Designing a minibinder against a mycobacterial single-stranded DNA-binding protein

The surface that the binder covers is a set of beta strands and adjoining loops on the single-stranded DNA-binding protein from Mycobacteriales. It mixes arginines, tyrosines and small side chains, many of them polar.

Target sequence: MYEANTAVVGRVVTHPTRRQLPNGEQVISFRLASTARRYDQNSGEWADAGTLYLTVSCWRKLVDGVEASLQRGDPVIAYGQLRSNEYTSRAGVERVDLEMRALALGPDLGRCHAPVQRKHFGEPPRPEPVQHPPTDDDRAGDPAIEHR

Starting binder, 75 residues: HLSVDIEELVDNPQKFSEDQIYDVIDIVFHEPEKVLPYFSEELLERLKEAGEKNKSEPLFILYHTALIQYDKYMQ

Modelled complex:
Amino acid sequence: MYEANTAVVGRVVTHPTRRQLPNGEQVISFRLASTARRYDQNSGEWADAGTLYLTVSCWRKLVDGVEASLQRGDPVIAYGQLRSNEYTSRAGVERVDLEMRALALGPDLGRCHAPVQRKHFGEPPRPEPVQHPPTDDDRAGDPAIEHR
Amino acid sequence: HLSVDIEELVDNPQKFSEDQIYDVIDIVFHEPEKVLPYFSEELLERLKEAGEKNKSEPLFILYHTALIQYDKYMQ
């Protein structure tokens, strides 16, 4: 079988969730949505050219990094082995299920800020956006409230 | 045990926030056994139509996620 290794840029649309398989291996998986934009020469504007939906599966050393670093809504680039699982539904309709076994994942830095926390032996990684910034509601009362 | 009524979501999607729809997507993807009894081929088709009618990206994501899980579990 030929491997189709590619990059897909999109958004995490489910919370990455760790799962233990019957053989004891751990995987973290999520759905990724990627909307293509195409320049329409007739209108002179960019338009949606379709959306790619896939399941991204992350194994081994990616599991801890994804769990610590990514959440629903995050803009990402996912690189890995892409598979198209074709099947026929019970109603006789042909379906396609896209899956990726990820080799690498990262934030799409054109759409977010993502300071890197490098891995060190004995130091757990900590995702910055999950546990630290106050909500915008908290900060909306910021300098004026803090002086009070 | 769902916080969102799937039939109501499909029939009146404007009553729901995007976050509520994404919460349903999460359950469909990670815990399909909790939601599959509420799905049928008819409901899936109505969900597809609701996504098209409302031009709703969250509804399209829900439809495609639910379709895969339904086909996988209903064989």
């Amino acid at each position: 079988m030929y491997e189709a290794n590619t990059a897909v840029v999109g958004r995490v649309v489910t919370h990455p969730t760790r799962r233990q398989l019957p053989n004891g291996e751990q995987v973290i998986s999520f759905r990724l949505a990627s909307t293509a934009r195409r320049y329409d020469q007739n209108s002179g504007e960019w338009a949606d050219a379709g959306t790619l939906y896939l399941t991204v599966s992350c194994w081994r050393k990616l599991v801890d990094g994804v769990e610590a670093s990514l959440q629903r809504g995050d803009p990402v680039i996912a690189y890995g082995q892409l598979r198209s699982n074709e099947y026929t539904s019970r109603a006789g309709v042909e379906r396609v299920d896209l899956e990726m076994r990820a080799l690498a994942l990262g934030p799409d830095l054109g759409r977010c800020h993502a300071p890197v926390q490098r891995k060190h032996f004995g130091e757990p990684p900590r995702p910055e956006p999950v546990q630290h910034p106050p909500t915008d509601d908290d900060r909306a009362g910021d300098p004026a409230i803090e002086h009070r | 045990h769902l916080s969102v009524d799937i039939e109501e979501l499909v029939d009146n999607p404007q009553k729901f926030s995007e976050d509520q729809i994404y919460d349903v997507i999460d359950i469909v993807f990670h815990e399909p056994e909790k939601v599959l009894p509420y799905f049928s081929e008819e409901l899936l088709e109505r969900l597809k139509e609701a996504g098209e009618k409302n031009k709703s990206e969250p509804l399209f994501i829900l439809y495609h996620t639910a379709l895969i899980q339904y086909d996988k579990y209903m064989q």

Binder helix 2 lies along target V13 to T17 and reaches target R72 and the strand around S29. Binder helix 5 runs from target Y53 toward Y87 and R95. All structures here are computed, and every verdict on binding is a prediction drawn from a modelled interface, not a measurement. Each round makes replacements in the template, meaning the best binder so far, and is judged against it.

1. Y22->F leaves the modelled interaction about as strong as before. Either ring in helix 2 rests on target V13 and R72, and the backbone hydrogen bond to R72 survives. The tyrosine hydroxyl therefore seems to add little. The template keeps Y22.

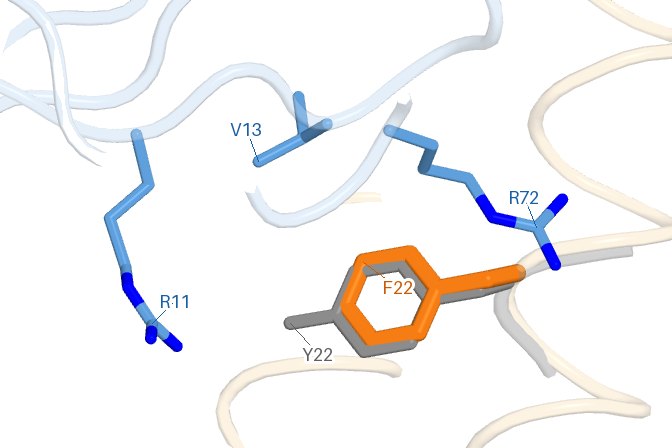
Y22->F beside target R11, V13 and R72, with the old side chain gray, the new one orange and target residues blue. In every panel, a dashed line is a polar contact in that particular model; a bond that most other predictions lack is treated as absent in the text.

2. With D23->N, the modelled interaction hardly changes. This helix 2 aspartate forms a salt bridge with target R72, and the neutral amide offers a hydrogen bond instead, which apparently serves about as well. D23 stays.

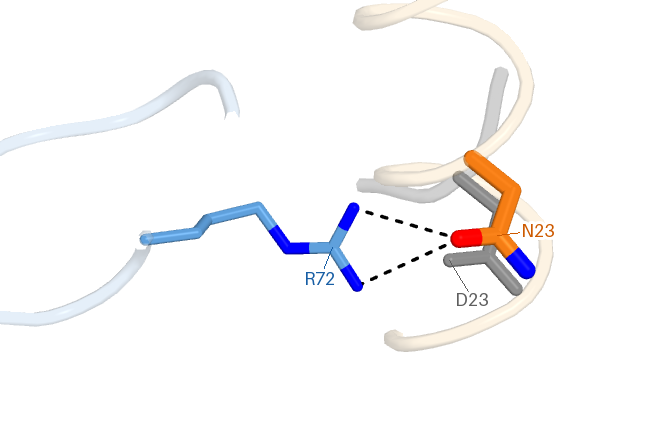
D23->N beside target R72.

3. D26->Q and M74->Y together make no real difference to the modelled interaction. In helix 2, glutamine gives up the salt bridge to target R72, keeps the hydrogen bond to the backbone of target H15 and reaches target T17. Binder Y74, in the terminal loop, adds packing on target R90, while binder Y22 and D23 lose contacts. Gains and losses may cancel, and neither replacement is kept.

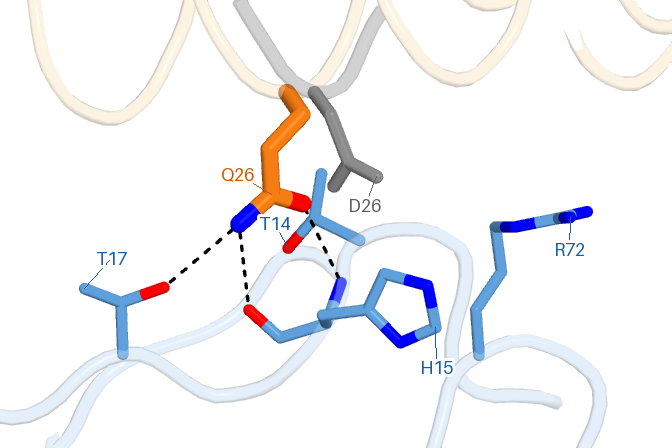
D26->Q with target T14, H15, T17 and R72.

4. Combining F29->Y, I61->T, T65->Y and I68->E makes the modelled interaction far weaker. The variant has no reliable placement, so only the old contacts can guide us. Binder F29 sits among target T14, S29, F30, R31 and T55. In helix 5, I61 covers target V13 and Y53, T65 grazes target R31, and I68 meets target D97. Lost hydrophobic packing or a carboxylate beside D97 could each contribute. All are discarded.

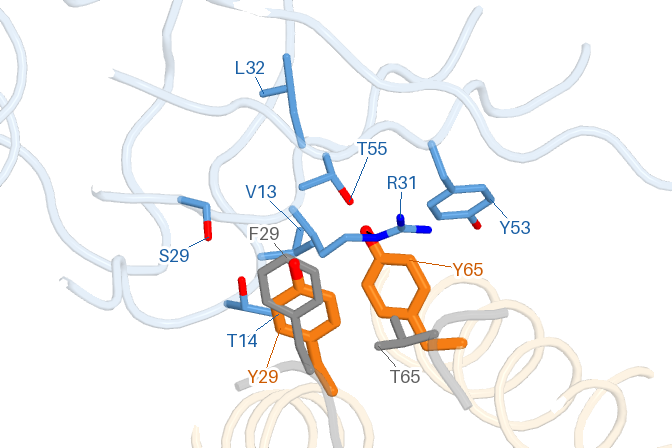
F29->Y and T65->Y near target V13, T14, S29, R31, Y53 and T55.

5. H30->N strengthens the modelled interaction. Both side chains at this helix 2 position hydrogen-bond to target T17 and the backbone of target H15, and both pack on T17. The compact amide may fit more easily, but the unchanged contacts do not explain the gain. This variant becomes the template.

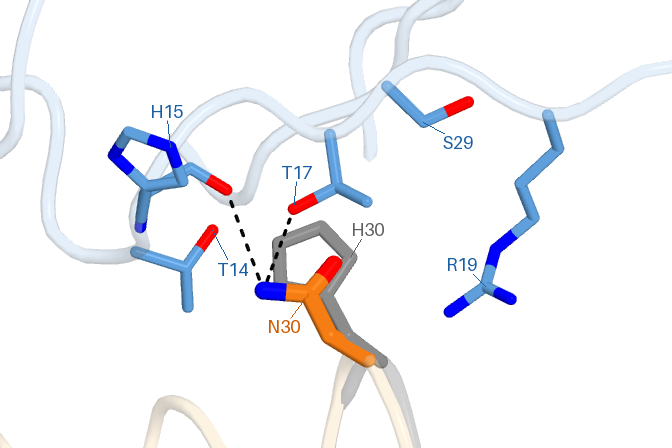
H30->N with target H15, T17, R19 and S29.

6. After H64->N, the modelled interaction is essentially level. The helix 5 asparagine still lies against target Y53 and adds a hydrogen bond to target R31. Elsewhere, binder K72 pairs with target D97, while binder E57 loses a hydrogen bond to target T35. New polar contacts need not bring a net gain, and the template retains H64.

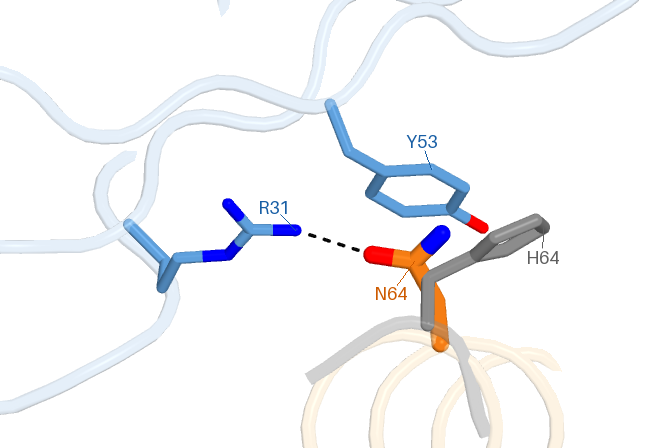
H64->N with target R31 and Y53.

7. The modelled interaction gets much weaker with F29->A, and the binder can no longer be placed with confidence. A methyl group cannot fill the space that the ring occupies between target T14, T55 and the S29 to R31 strand. Since this replacement is made alone, it points to binder F29 as an anchor. Phenylalanine stays.

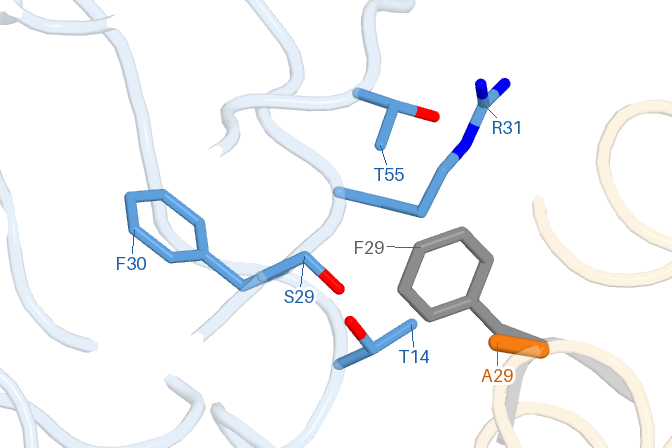
F29->A among target T14, S29, F30, R31 and T55.

8. D23->Y with E41->W weakens the modelled interaction sharply. Tryptophan in helix 4 settles on target A91, which the glutamate only brushed, but tyrosine finds no lasting partner. Binder D23 and D26 no longer form salt bridges with target R72, although binder D19 picks one up. Disturbance around R72 may matter, but the two replacements cannot be separated. Both are dropped.

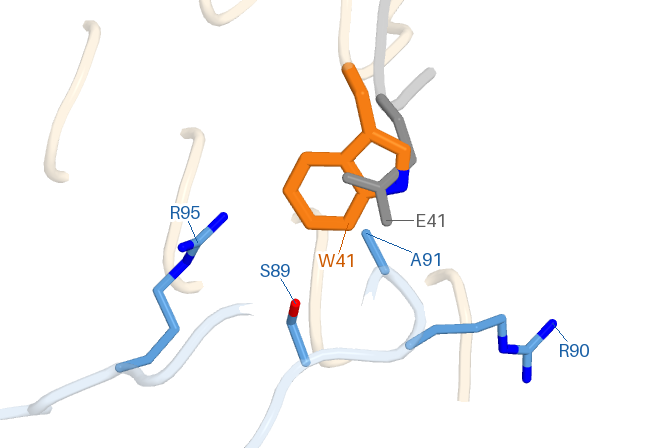
E41->W near target S89, R90, A91 and R95.

9. F29->L, E41->R, E57->D and I68->P leave the modelled interaction far weaker. No dependable pose emerges. Leucine lacks the flat ring of binder F29, and arginine reverses a charge near target A91. Aspartate shortens the helix 5 side chain that reached target R11 and T35, while proline may distort that helix beside target D97. Any of these could be responsible, and none is retained.

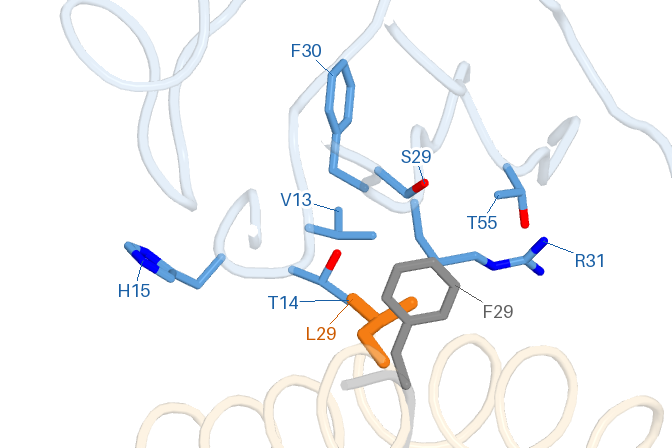
F29->L, laid onto the earlier design's pose, among target T14, S29, F30, R31 and T55.

10. The set N30->Y, T65->Y, D71->W and M74->E also gives a much weaker modelled interaction. With the pose uncertain, new contacts are unknown. Large rings replace the amide that bonds to target H15 and T17, the threonine near target R31, and the helix 5 carboxylate that bonds to target Y87 and R95. Binder M74 had bonded to target R90 through its backbone. Crowding and lost polar pairs are plausible causes, and the template stands.

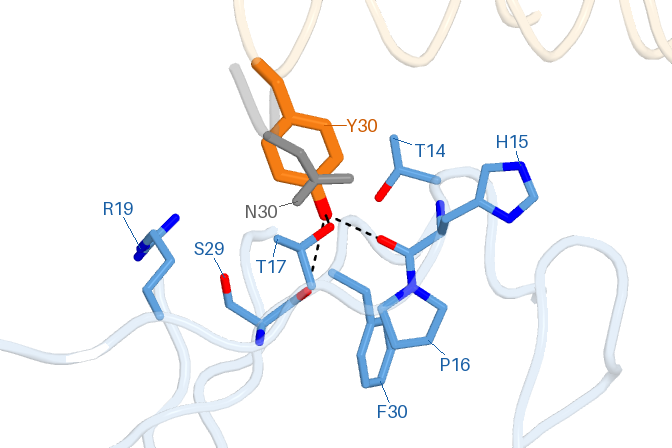
N30->Y near target H15, P16, T17, R19 and S29.

11. Pairing I25->M with D71->Y weakens the modelled interaction. Methionine in helix 2 packs on target V13 and T14, which isoleucine scarcely reached. Tyrosine lies against target S89 and R95 but forfeits the hydrogen bond to target Y87 and the salt bridge to R95. The added packing seems not to repay those losses, so the pair is set aside.

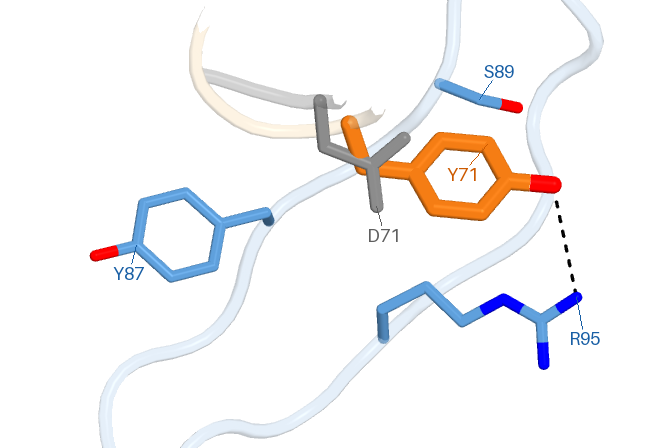
D71->Y with target Y87, S89 and R95.

12. Under D26->K, the modelled interaction becomes far weaker. The aspartate nestles against target T14 and H15 and pairs with target R72, whereas the lysine variant has no trustworthy pose. Glutamine was tolerated in round 3, so a long, positive side chain near R72 is a likelier problem than the missing salt bridge. D26 remains.

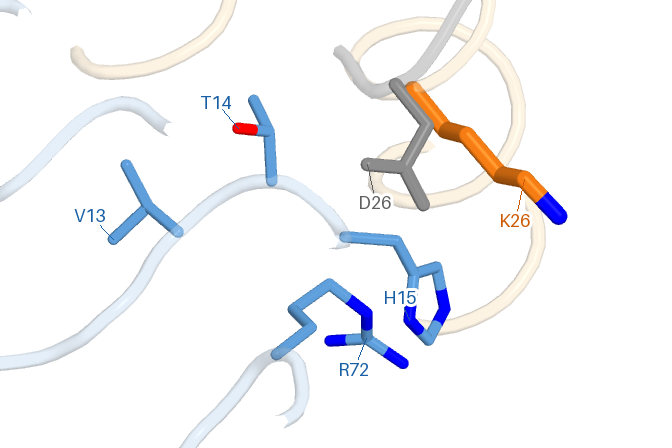
D26->K near target V13, T14, H15 and R72.

13. N30->H plus F60->N holds the modelled interaction roughly steady. Histidine preserves the bonds to target H15 and T17, and its backbone bonds to target R19. Position 60, in helix 5, only skims target Y53 with either residue. Given round 5, F60->N might offset a cost of restoring histidine, but the contacts cannot show this. The template is unchanged.

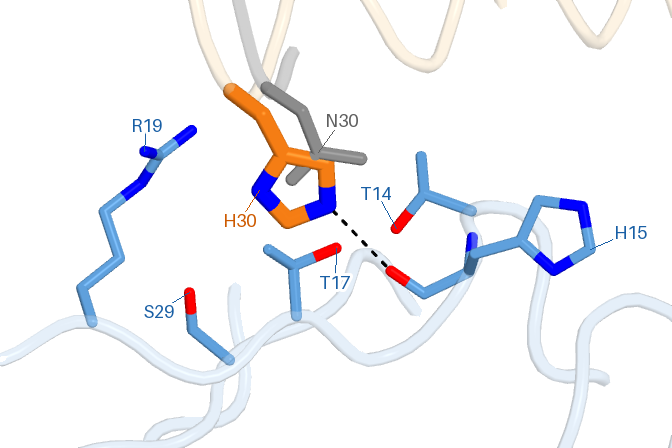
N30->H with target H15, T17, R19 and S29.

14. D71->R, made alone, greatly weakens the modelled interaction. Arginine still leans on target Y87, but the hydrogen bond to it and the salt bridge to target R95 disappear. A positive charge now stands where a negative one complemented R95, which suggests that the carboxylate matters. Aspartate is kept.

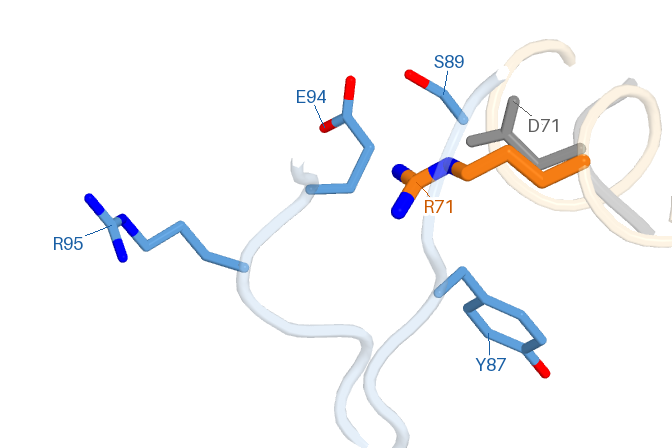
D71->R with target Y87, S89, E94 and R95.

15. E41->A, F60->D, D71->S and M74->L yield a weaker modelled interaction. Binder D60 gains a hydrogen bond to target Y53, and A41 has no stable contact. Serine touches target R95 without a salt bridge and lets go of target Y87, while L74 loses the backbone bond to target R90. The losses at that end of the binder probably dominate. Nothing is carried forward.

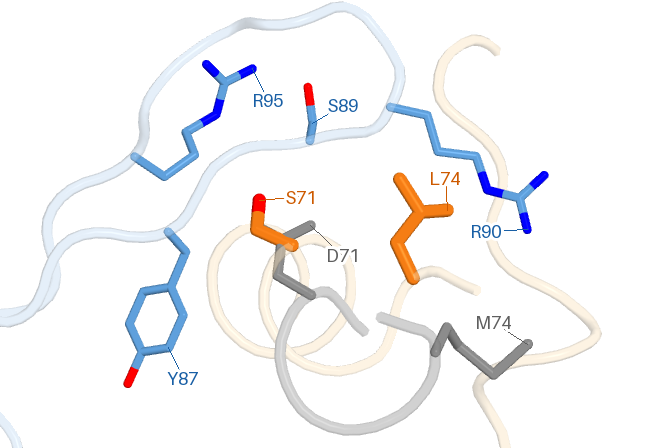
D71->S and M74->L with target Y87, S89, R90 and R95.

16. With E18->K and I25->T, the modelled interaction gets stronger. Both lie in helix 2. Position 18 makes no persistent target contact before or after, and threonine, like isoleucine, only grazes target V13 and T14. The contacts offer no explanation, and neither replacement can take sole credit. Both enter the template.

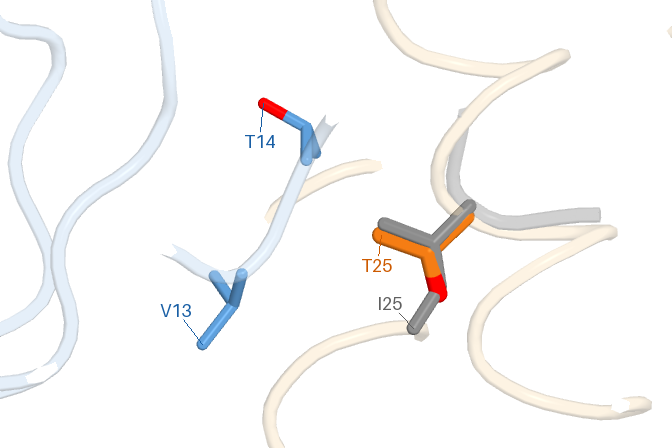
I25->T beside target V13 and T14.

17. Y22->W, T25->M, H64->F and D71->T make the modelled interaction much weaker. Binder W22 stays on target V13 and R72 but lacks the hydrogen bond to target R11 that tyrosine makes in this template. M25 remains marginal, and F64 still meets target Y53. Threonine packs on target Y87, S89 and R95 without the aspartate's polar bonds, a likely contributor in view of round 14. The set is rejected.

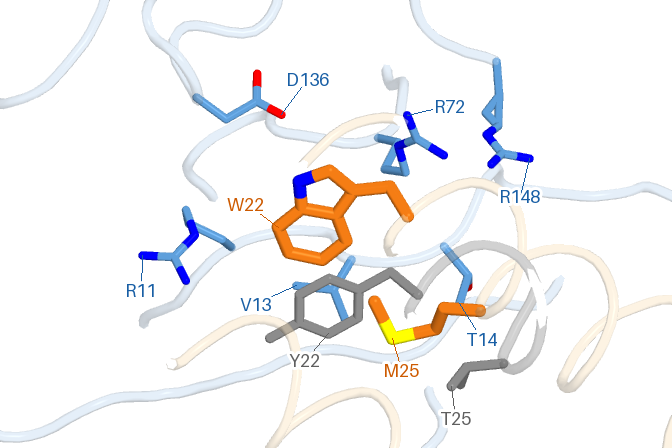
Y22->W and T25->M near target R11, V13, T14 and R72.

18. D26->S, I27->A, F60->K and H64->N produce a stronger modelled interaction. Serine keeps the packing on target T14 and H15 and the bond to the H15 backbone. Target R72 trades its salt bridges with binder D23 and D26 for one with binder D19. Binder A27 has no steady target contact, K60 just reaches target Y53, and N64 bonds to target R31. H64->N alone was neutral in round 6, so the gain can be credited only to the combination. All four are kept.

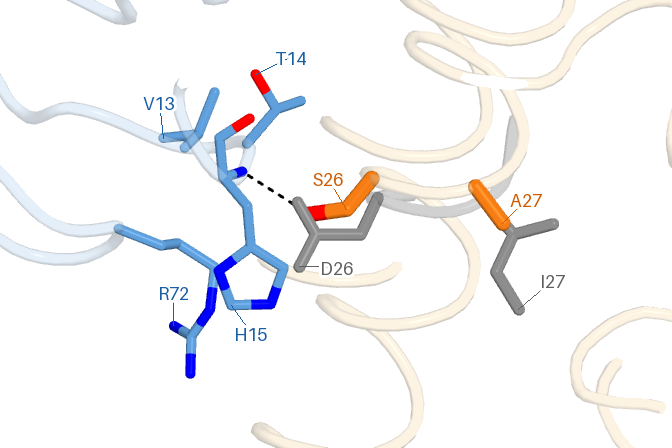
D26->S and I27->A near target V13, T14, H15 and R72.

The round 18 design is the best overall, with a confidently modelled interface and a predicted interaction far stronger than at the start. It carries E18->K, I25->T, D26->S, I27->A, H30->N, F60->K and H64->N.

Final binder: HLSVDIEELVDNPQKFSKDQIYDVTSAVFNEPEKVLPYFSEELLERLKEAGEKNKSEPLKILYNTALIQYDKYMQ

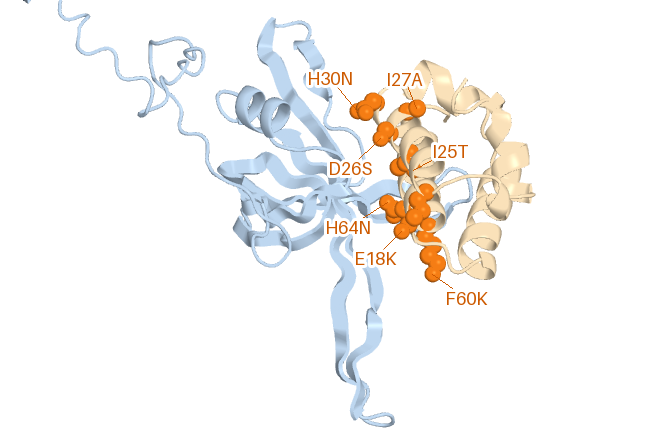
The whole final complex, with the target pale blue, the binder pale orange and side chains that differ from the start as orange spheres.

The predictions favor two anchors on the binder: phenylalanine at 29, against target T14, T55 and S29 to R31, and aspartate at 71, bonded to target Y87 and R95. Every variant that replaces either has weaker predicted binding, though only F29->A and D71->R are tested alone.

Around these anchors, the models favor compact polar side chains: asparagine at 30 for target H15 and T17 and, within the final combination, serine at 26 for H15 and asparagine at 64 for target R31. Either tyrosine or phenylalanine at 22 covers target V13 and R72. Binder I61, L67 and I68 supply packing along helix 5, although their individual worth is untested. Target R72 has an acidic partner in the final design, but that partner need not sit at 23 or 26. The predictions argue against shrinking the ring at 29, giving up the carboxylate at 71, or placing a positive charge at 26 or 71, beside the target's arginines.